Scientist: A phenylalanine on one of the target's helices meets side chains from two helices of the starting minibinder. The target is a DNA-binding helix-turn-helix protein from Lentilactobacillus hilgardii, or possibly one domain of it.

Target: MIDTNYIKQLRIENHYSQIELSRILGFKTAEKYSRRENGIYNFKAQEIFLLAKFYGIPMEKFFTRKCANSEQIAAKSN

Starting binder: EEEEEEEELEEAMRDFLLEQAQFAEQKGSESWYWLLEFVQMLLEELEESGDYSGEFLRFLRRIATYVEEKLEEAASQ

Predicted structure:
């Protein structure tokens, strides 16, 4: 659900380092941030909040918008 | 000290959630759906950690209910 590729591109486009973002999210090391940005670990909702607040972007931007095939949504429509 | 930090974070989250709700009112039902998913994820994380006040958790639940009502209103249009 979290679009880690978008988060990575957003950081690079705005010229921030992984160290800077790790400090913003309260991580002790840049490695914790790097693992999340590369999809090894999931971002928590609190971390998405901090990213959205920092960049000034609506939080929904950090979620996968939807696959062209919305089968998961159709399954929930029952 | 710790209470002050938690109060500042709680206040920031309240402001953030209100801003996201205002954004969702402009964008429509899809934005409300993602906001609801986010609030539910946040509730699960905070209930496990116990780091925030019970009043803040009740606020989050009220936000979730409000967003559900907005989704129902949008669906009825």

What surrounds that residue?

Colleague: Target Phe49 forms a nonpolar patch with Ala45, Ile48, Met59 and Phe63, bordered by Gln46, Lys53 and Glu60. Every structure and outcome here comes from prediction, with nothing measured in an assay.

Scientist: What does Glu37Thr+Ala74Leu+Ala75Glu do to the binder?

Colleague: It is predicted to be helpful and becomes the parent sequence. On binder helix 2, Glu37 only grazes target Met1, whereas Thr37 rests against target Phe63, which plausibly suits its methyl group. Binder Trp34 also reaches target Arg65. The helix 3 mutations make no lasting contact, though none of the three is tested alone.

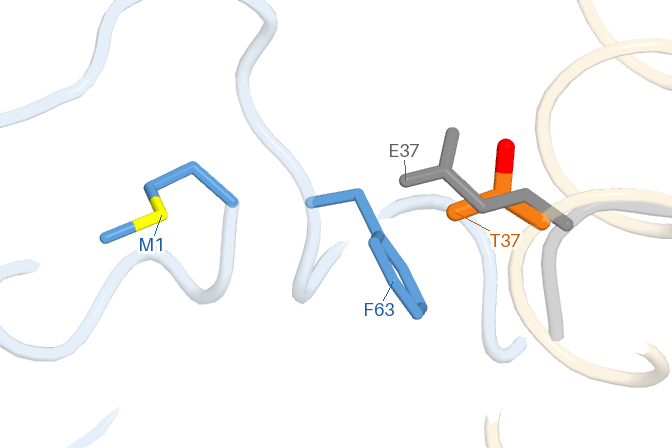
Glu37Thr near target Met1 and Phe63, with the old side chain gray, the new one orange and target residues blue. Each close-up shows one of several predicted models, with close polar atoms joined by dashes; a bond that most other predictions lack is treated as absent in the text.

Scientist: And Lys27Arg+Trp34Leu+Leu42Ile?

Colleague: The calculation disfavors it. Arg27 preserves the salt bridge to target Glu60, and Ile42 still touches target Ala45, but the smaller Leu34 gives up target Thr64 and Arg65. Binder Met13, Glu45 and Tyr52 also lose contacts with target Gln46, which may matter more.

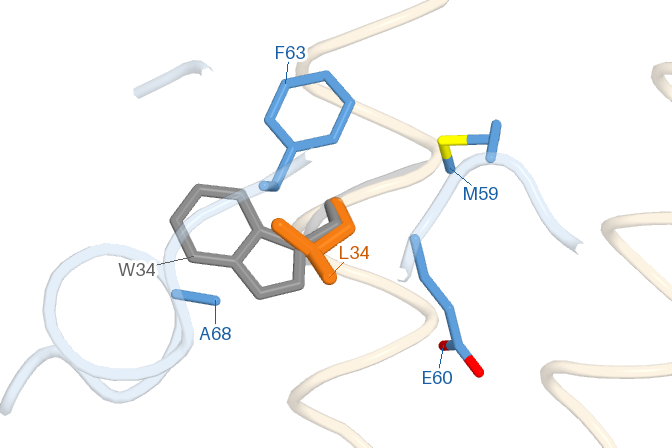
Trp34Leu beside target Glu60 and Phe63.

Scientist: How about Leu9Arg+Phe16Val+Phe23Arg+Trp34Met?

Colleague: That mutant is predicted to be harmful. The binder shifts, and Arg9 on helix 1 leaves target Phe49 for Leu50. Val16 retains the old ring's partners and Arg23 gains a salt bridge to target Glu60, but binder Ser31, Leu35 and Met41 lose their hold on target Glu60, Met59 and Phe63, respectively. The new pose seems to seat helix 2 less well.

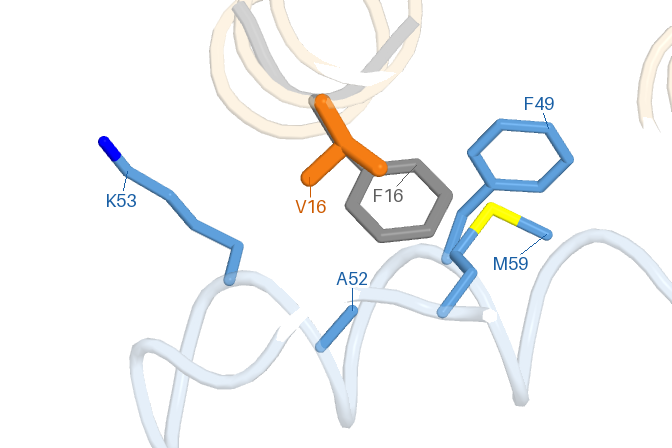
Phe16Val among target Phe49, Ala52, Lys53 and Met59.

Scientist: What comes of Leu9Phe+Phe38Leu+Leu42Arg+Glu45Asp?

Colleague: It is strongly disfavored, with no reliable placement of the binder. In the parent sequence, Phe38 spans the nonpolar patch, Leu42 covers target Ala45, and Glu45 hydrogen-bonds to the backbone of target Ala45 and Gln46. Shrinking the ring and the acid while putting a charge between them could undermine all of that.

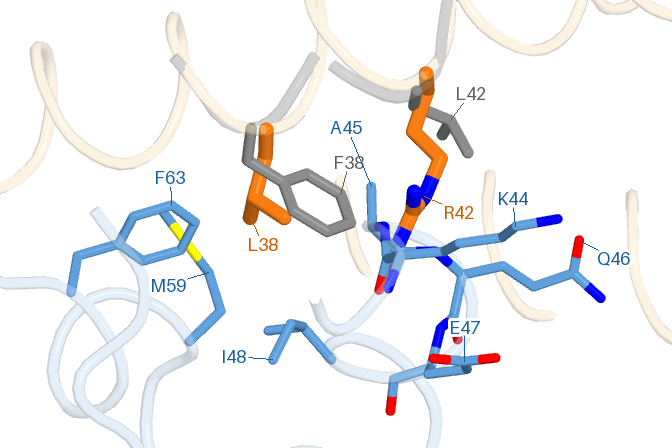
Phe38Leu+Leu42Arg, overlaid on the parent's pose, near target Ala45, Gln46 and Phe63.

Scientist: And Leu9Met+Glu30Ser+Glu45Asp?

Colleague: The prediction is that it is harmful. Met9 stays on target Phe49, and Ser30 loses only a glancing contact. Asp45 keeps the hydrogen bond to target Ala45's backbone but drops the one to Gln46, probably because it is a carbon shorter. Binder Gln20 also lets go of target Met59.

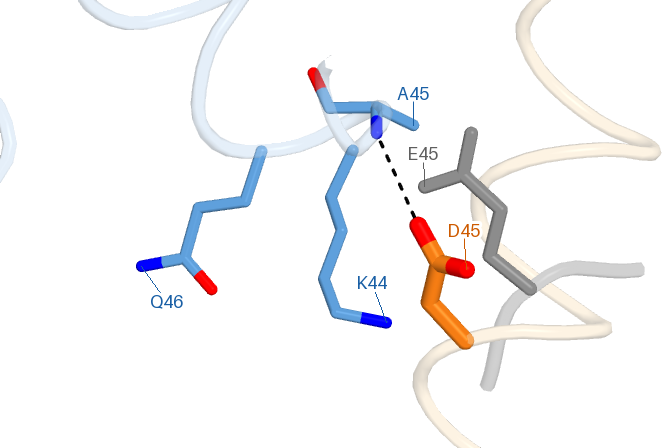
Glu45Asp beside target Lys44, Ala45 and Gln46.

Scientist: How does Met41Tyr+Leu42His+Glu45Gly fare?

Colleague: It is predicted to be very harmful, and the complex becomes uncertain. All three original side chains touch target Ala45. Glycine cannot supply the glutamate's hydrogen bonds and tends to loosen helices, while the two rings may fit poorly where aliphatic chains sat.

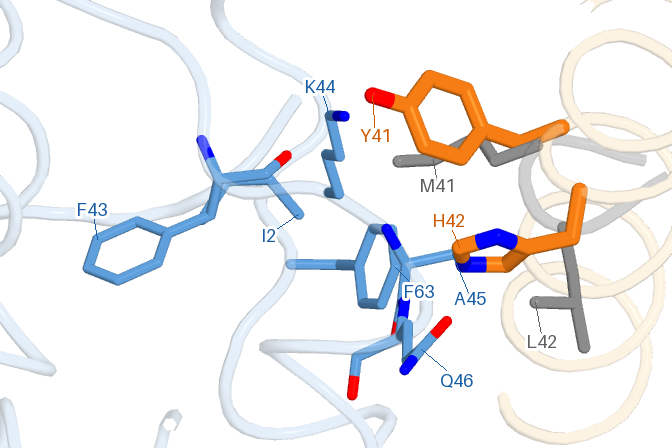
Met41Tyr+Leu42His, overlaid on the parent's pose, near target Ala45, Gln46 and Phe63.

Scientist: What about Lys27Arg+Tyr33Val+Glu45Arg?

Colleague: The calculation heavily disfavors it and settles on no trustworthy arrangement. Arg27 has already proved compatible with a bound pose, and Tyr33 only brushes the target, so suspicion falls on Arg45. It replaces a hydrogen-bond acceptor with a donor and brings positive charge beside target Lys44.

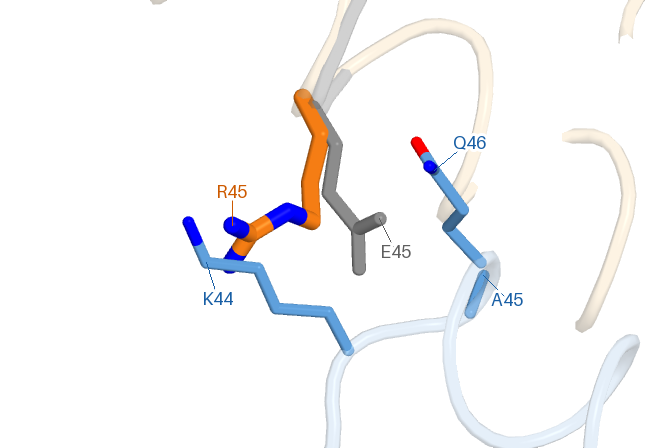
Glu45Arg, overlaid on the parent's pose, beside target Lys44, Ala45 and Gln46.

Scientist: And Phe16Tyr+Leu35Tyr+Met41Phe?

Colleague: That is predicted to be severely harmful, leaving no dependable pose. Binder Phe16 and Leu35 normally lie against target Met59, and Met41 against target Ala45 and Phe63. Added bulk and partly buried hydroxyls may overcrowd this patch, but no single mutation can be blamed.

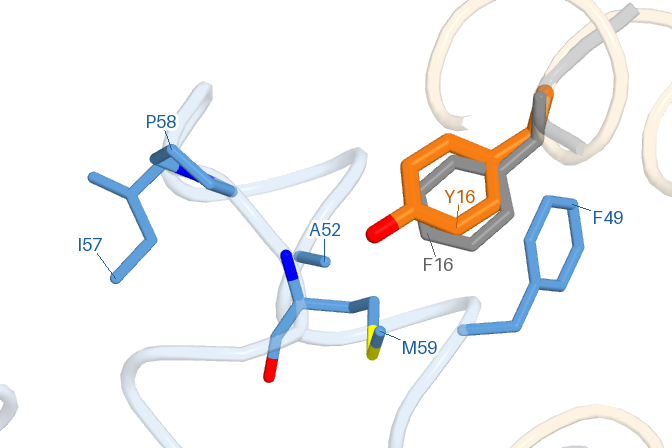
Phe16Tyr, overlaid on the parent's pose, near target Phe49, Ala52 and Met59.

Scientist: What happens with Ala12Glu+Phe16Leu+Phe23Met+Ser31Asn?

Colleague: It is disfavored by the calculation. Glu12 gains a salt bridge to target Lys53, but Leu16 loses target Ala52, Met23 leaves target Pro58 and Glu60, and Asn31 lacks serine's hydrogen bond to Glu60. Binder Gln20 also releases target Met59. The losses apparently outweigh the new charge pair.

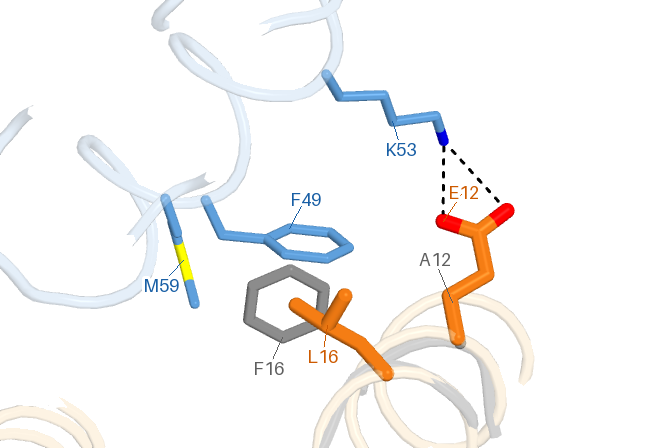
Phe16Leu+Ala12Glu near target Phe49, Lys53 and Met59.

Scientist: And Lys27Met+Trp34Lys+Asp51Val?

Colleague: It is predicted to be harmless, with no clear gain, so the parent sequence stays. Met27 forfeits the salt bridge to target Glu60, and loop position 51 remains off the interface. Lys34 loses target Thr64 and Arg65 but still lies along Glu60 and Phe63, suggesting the large ring is dispensable.

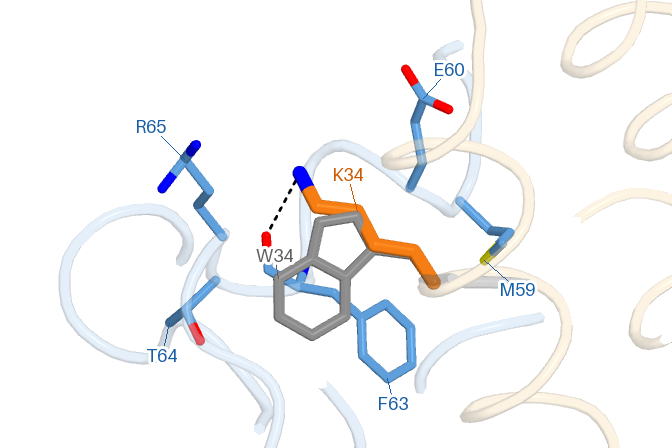
Trp34Lys near target Glu60, Phe63, Thr64 and Arg65.

Scientist: What about Phe23Arg+Trp34Lys+Glu44Gln+Ala64Arg?

Colleague: The calculation favors it, making it the new parent sequence. Arg23 keeps the phenylalanine's contacts with target Pro58 and Glu60 and adds a salt bridge to Glu60, beside which Lys34 also lies. Binder Glu45 gains a hydrogen bond to target Gln46, while Gln44 and Arg64 make no lasting contact. Positive charge around that target glutamate is a plausible benefit, although Arg23 also appears in the disfavored mutant whose pose shifts, so context matters.

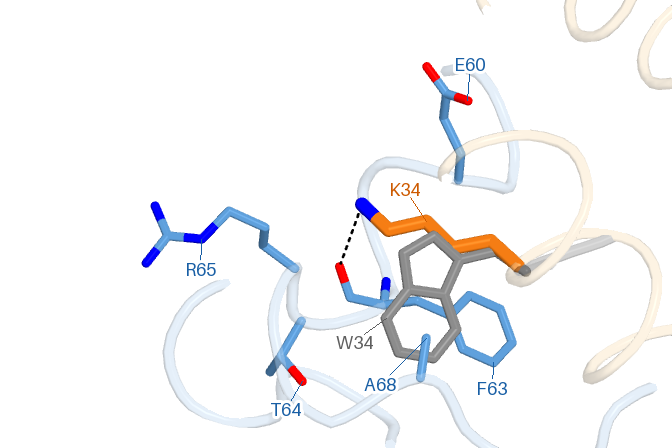
Trp34Lys beside target Glu60 and Phe63.

Scientist: How does Glu1Ser+Ala12Ser+Tyr33Gln compare with that?

Colleague: It is predicted to be helpful, and the parent sequence takes on all three mutations. Ala12 only skims target Phe49 and Lys53, whereas Ser12's hydroxyl hydrogen-bonds to Lys53 with little added bulk. That is the most visible explanation, since Ser1 is off the interface and Gln33 just brushes target Lys66.

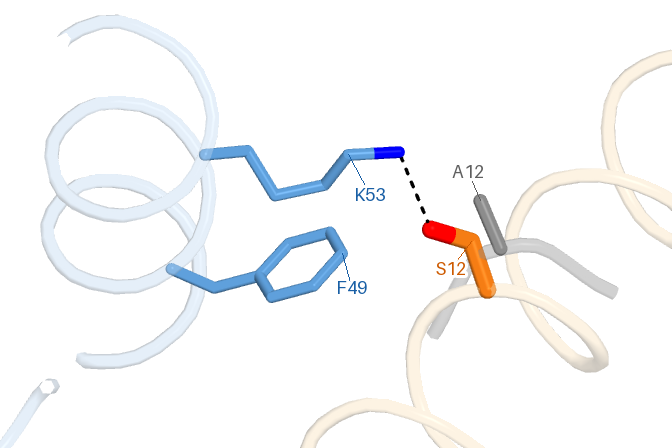
Ala12Ser beside target Phe49 and Lys53.

Scientist: And Glu30Val+Lys34Met+Gln40Leu?

Colleague: This mutant is disfavored. The contacts explain little: Met34 touches the same target residues as lysine, position 30 stays marginal, and position 40 stays clear. Removing charges that complement target Glu60, Arg65 and Lys66 may be the cost.

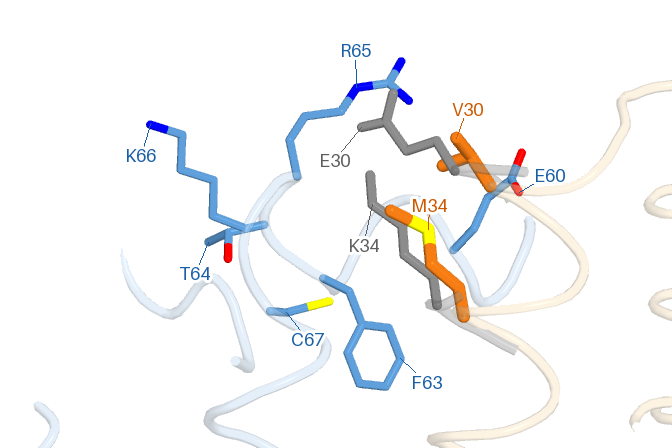
Lys34Met+Glu30Val near target Glu60, Phe63, Arg65 and Lys66.

Scientist: What of Leu9Met+Ser31Ile+Lys34Pro+Phe38Leu?

Colleague: It is predicted to be harmful. Met9 keeps target Phe49, but the smaller Leu38 no longer reaches Phe49 or Met59, and Ile31 cannot hydrogen-bond to target Glu60. Pro34 still touches the target yet may distort helix 2. Binder Gln20 also loses its hydrogen bond to target Met59's backbone.

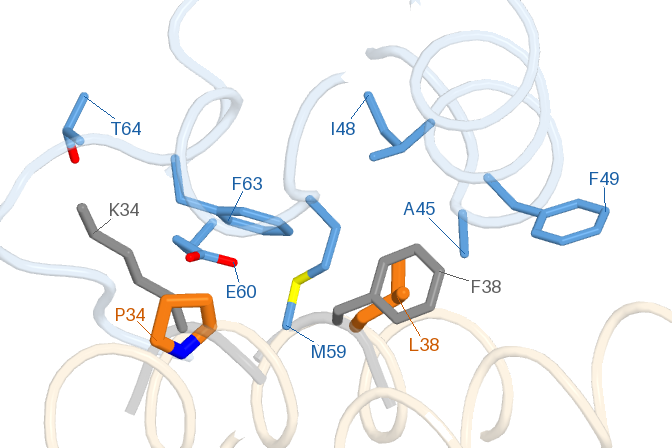
Phe38Leu+Lys34Pro near target Phe49, Met59, Glu60 and Phe63.

Scientist: And Glu8Ala+Arg14Met+Ser29Leu?

Colleague: The calculation finds it neutral, and it is not carried forward. None of these positions holds the target before or after. Binder Lys27 loses its salt bridge to target Glu60, again without evident cost.

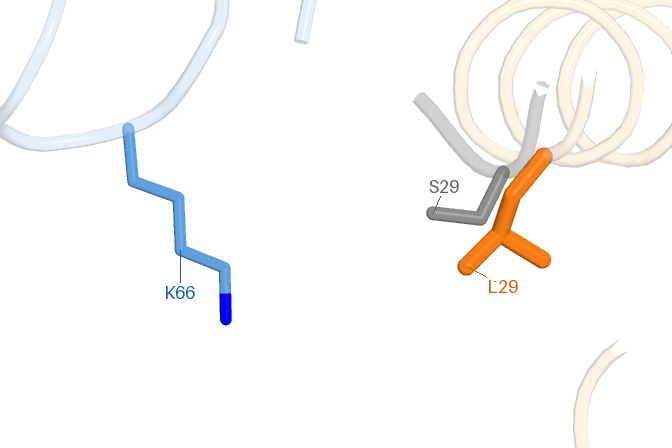
Ser29Leu with target Lys66.

Scientist: What does Ser12Ala+Lys27Arg+Glu45Leu do?

Colleague: It is strongly disfavored, with no credible docking. Ala12 removes the hydroxyl that bonds to target Lys53, but earlier parent sequences dock without it. Leu45 is the likelier cause, since it cannot reproduce the glutamate's hydrogen bonds to target Ala45 and Gln46.

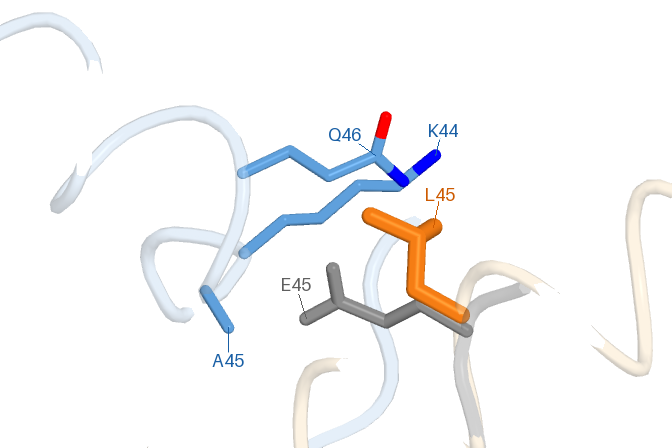
Glu45Leu, overlaid on the parent's pose, beside target Lys44, Ala45 and Gln46.

Scientist: Which design comes out best overall?

Colleague: The one combining Glu37Thr+Ala74Leu+Ala75Glu, Phe23Arg+Trp34Lys+Glu44Gln+Ala64Arg and Glu1Ser+Ala12Ser+Tyr33Gln. The calculation favors it far above the start and models its interface confidently.

Final binder: SEEEEEEELEESMRDFLLEQAQRAEQKGSESWQKLLTFVQMLLQELEESGDYSGEFLRFLRRIRTYVEEKLEELESQ

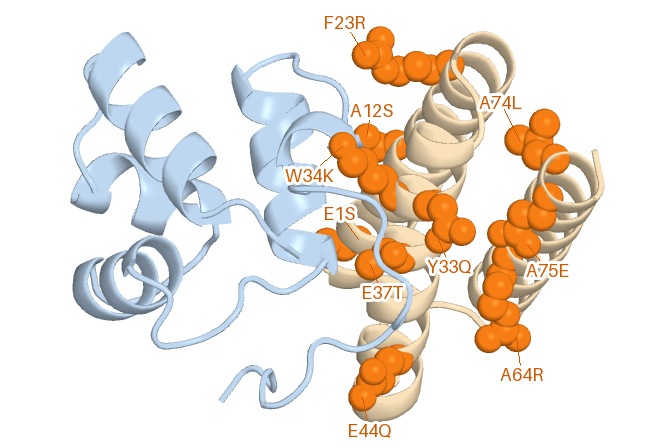
The final complex, with the target pale blue, the binder pale orange and side chains that differ from the start as orange spheres.

Scientist: So what does this target want from a binder?

Colleague: The predictions favor a close-fitting nonpolar center. Binder Phe16 and Phe38 cover target Phe49 and Met59, supported by Leu9, Met13, Leu35, Thr37, Met41 and Leu42. At one edge they favor binder Glu45, long enough to accept backbone hydrogen bonds from both target Ala45 and Gln46. Every mutant replacing it fares worse, though always with other mutations present.

Elsewhere they favor binder Gln20 bonding to target Met59's backbone, a small hydroxyl at binder position 12 for target Lys53, and binder Arg23, Ser31 and Lys34 around target Glu60. Binder Lys27's salt bridge appears optional. The predictions argue against shrinking the central phenylalanines, adding bulky rings or charges around them, putting proline or glycine into helix 2, and shortening, reversing or removing the acidic side chain at binder position 45.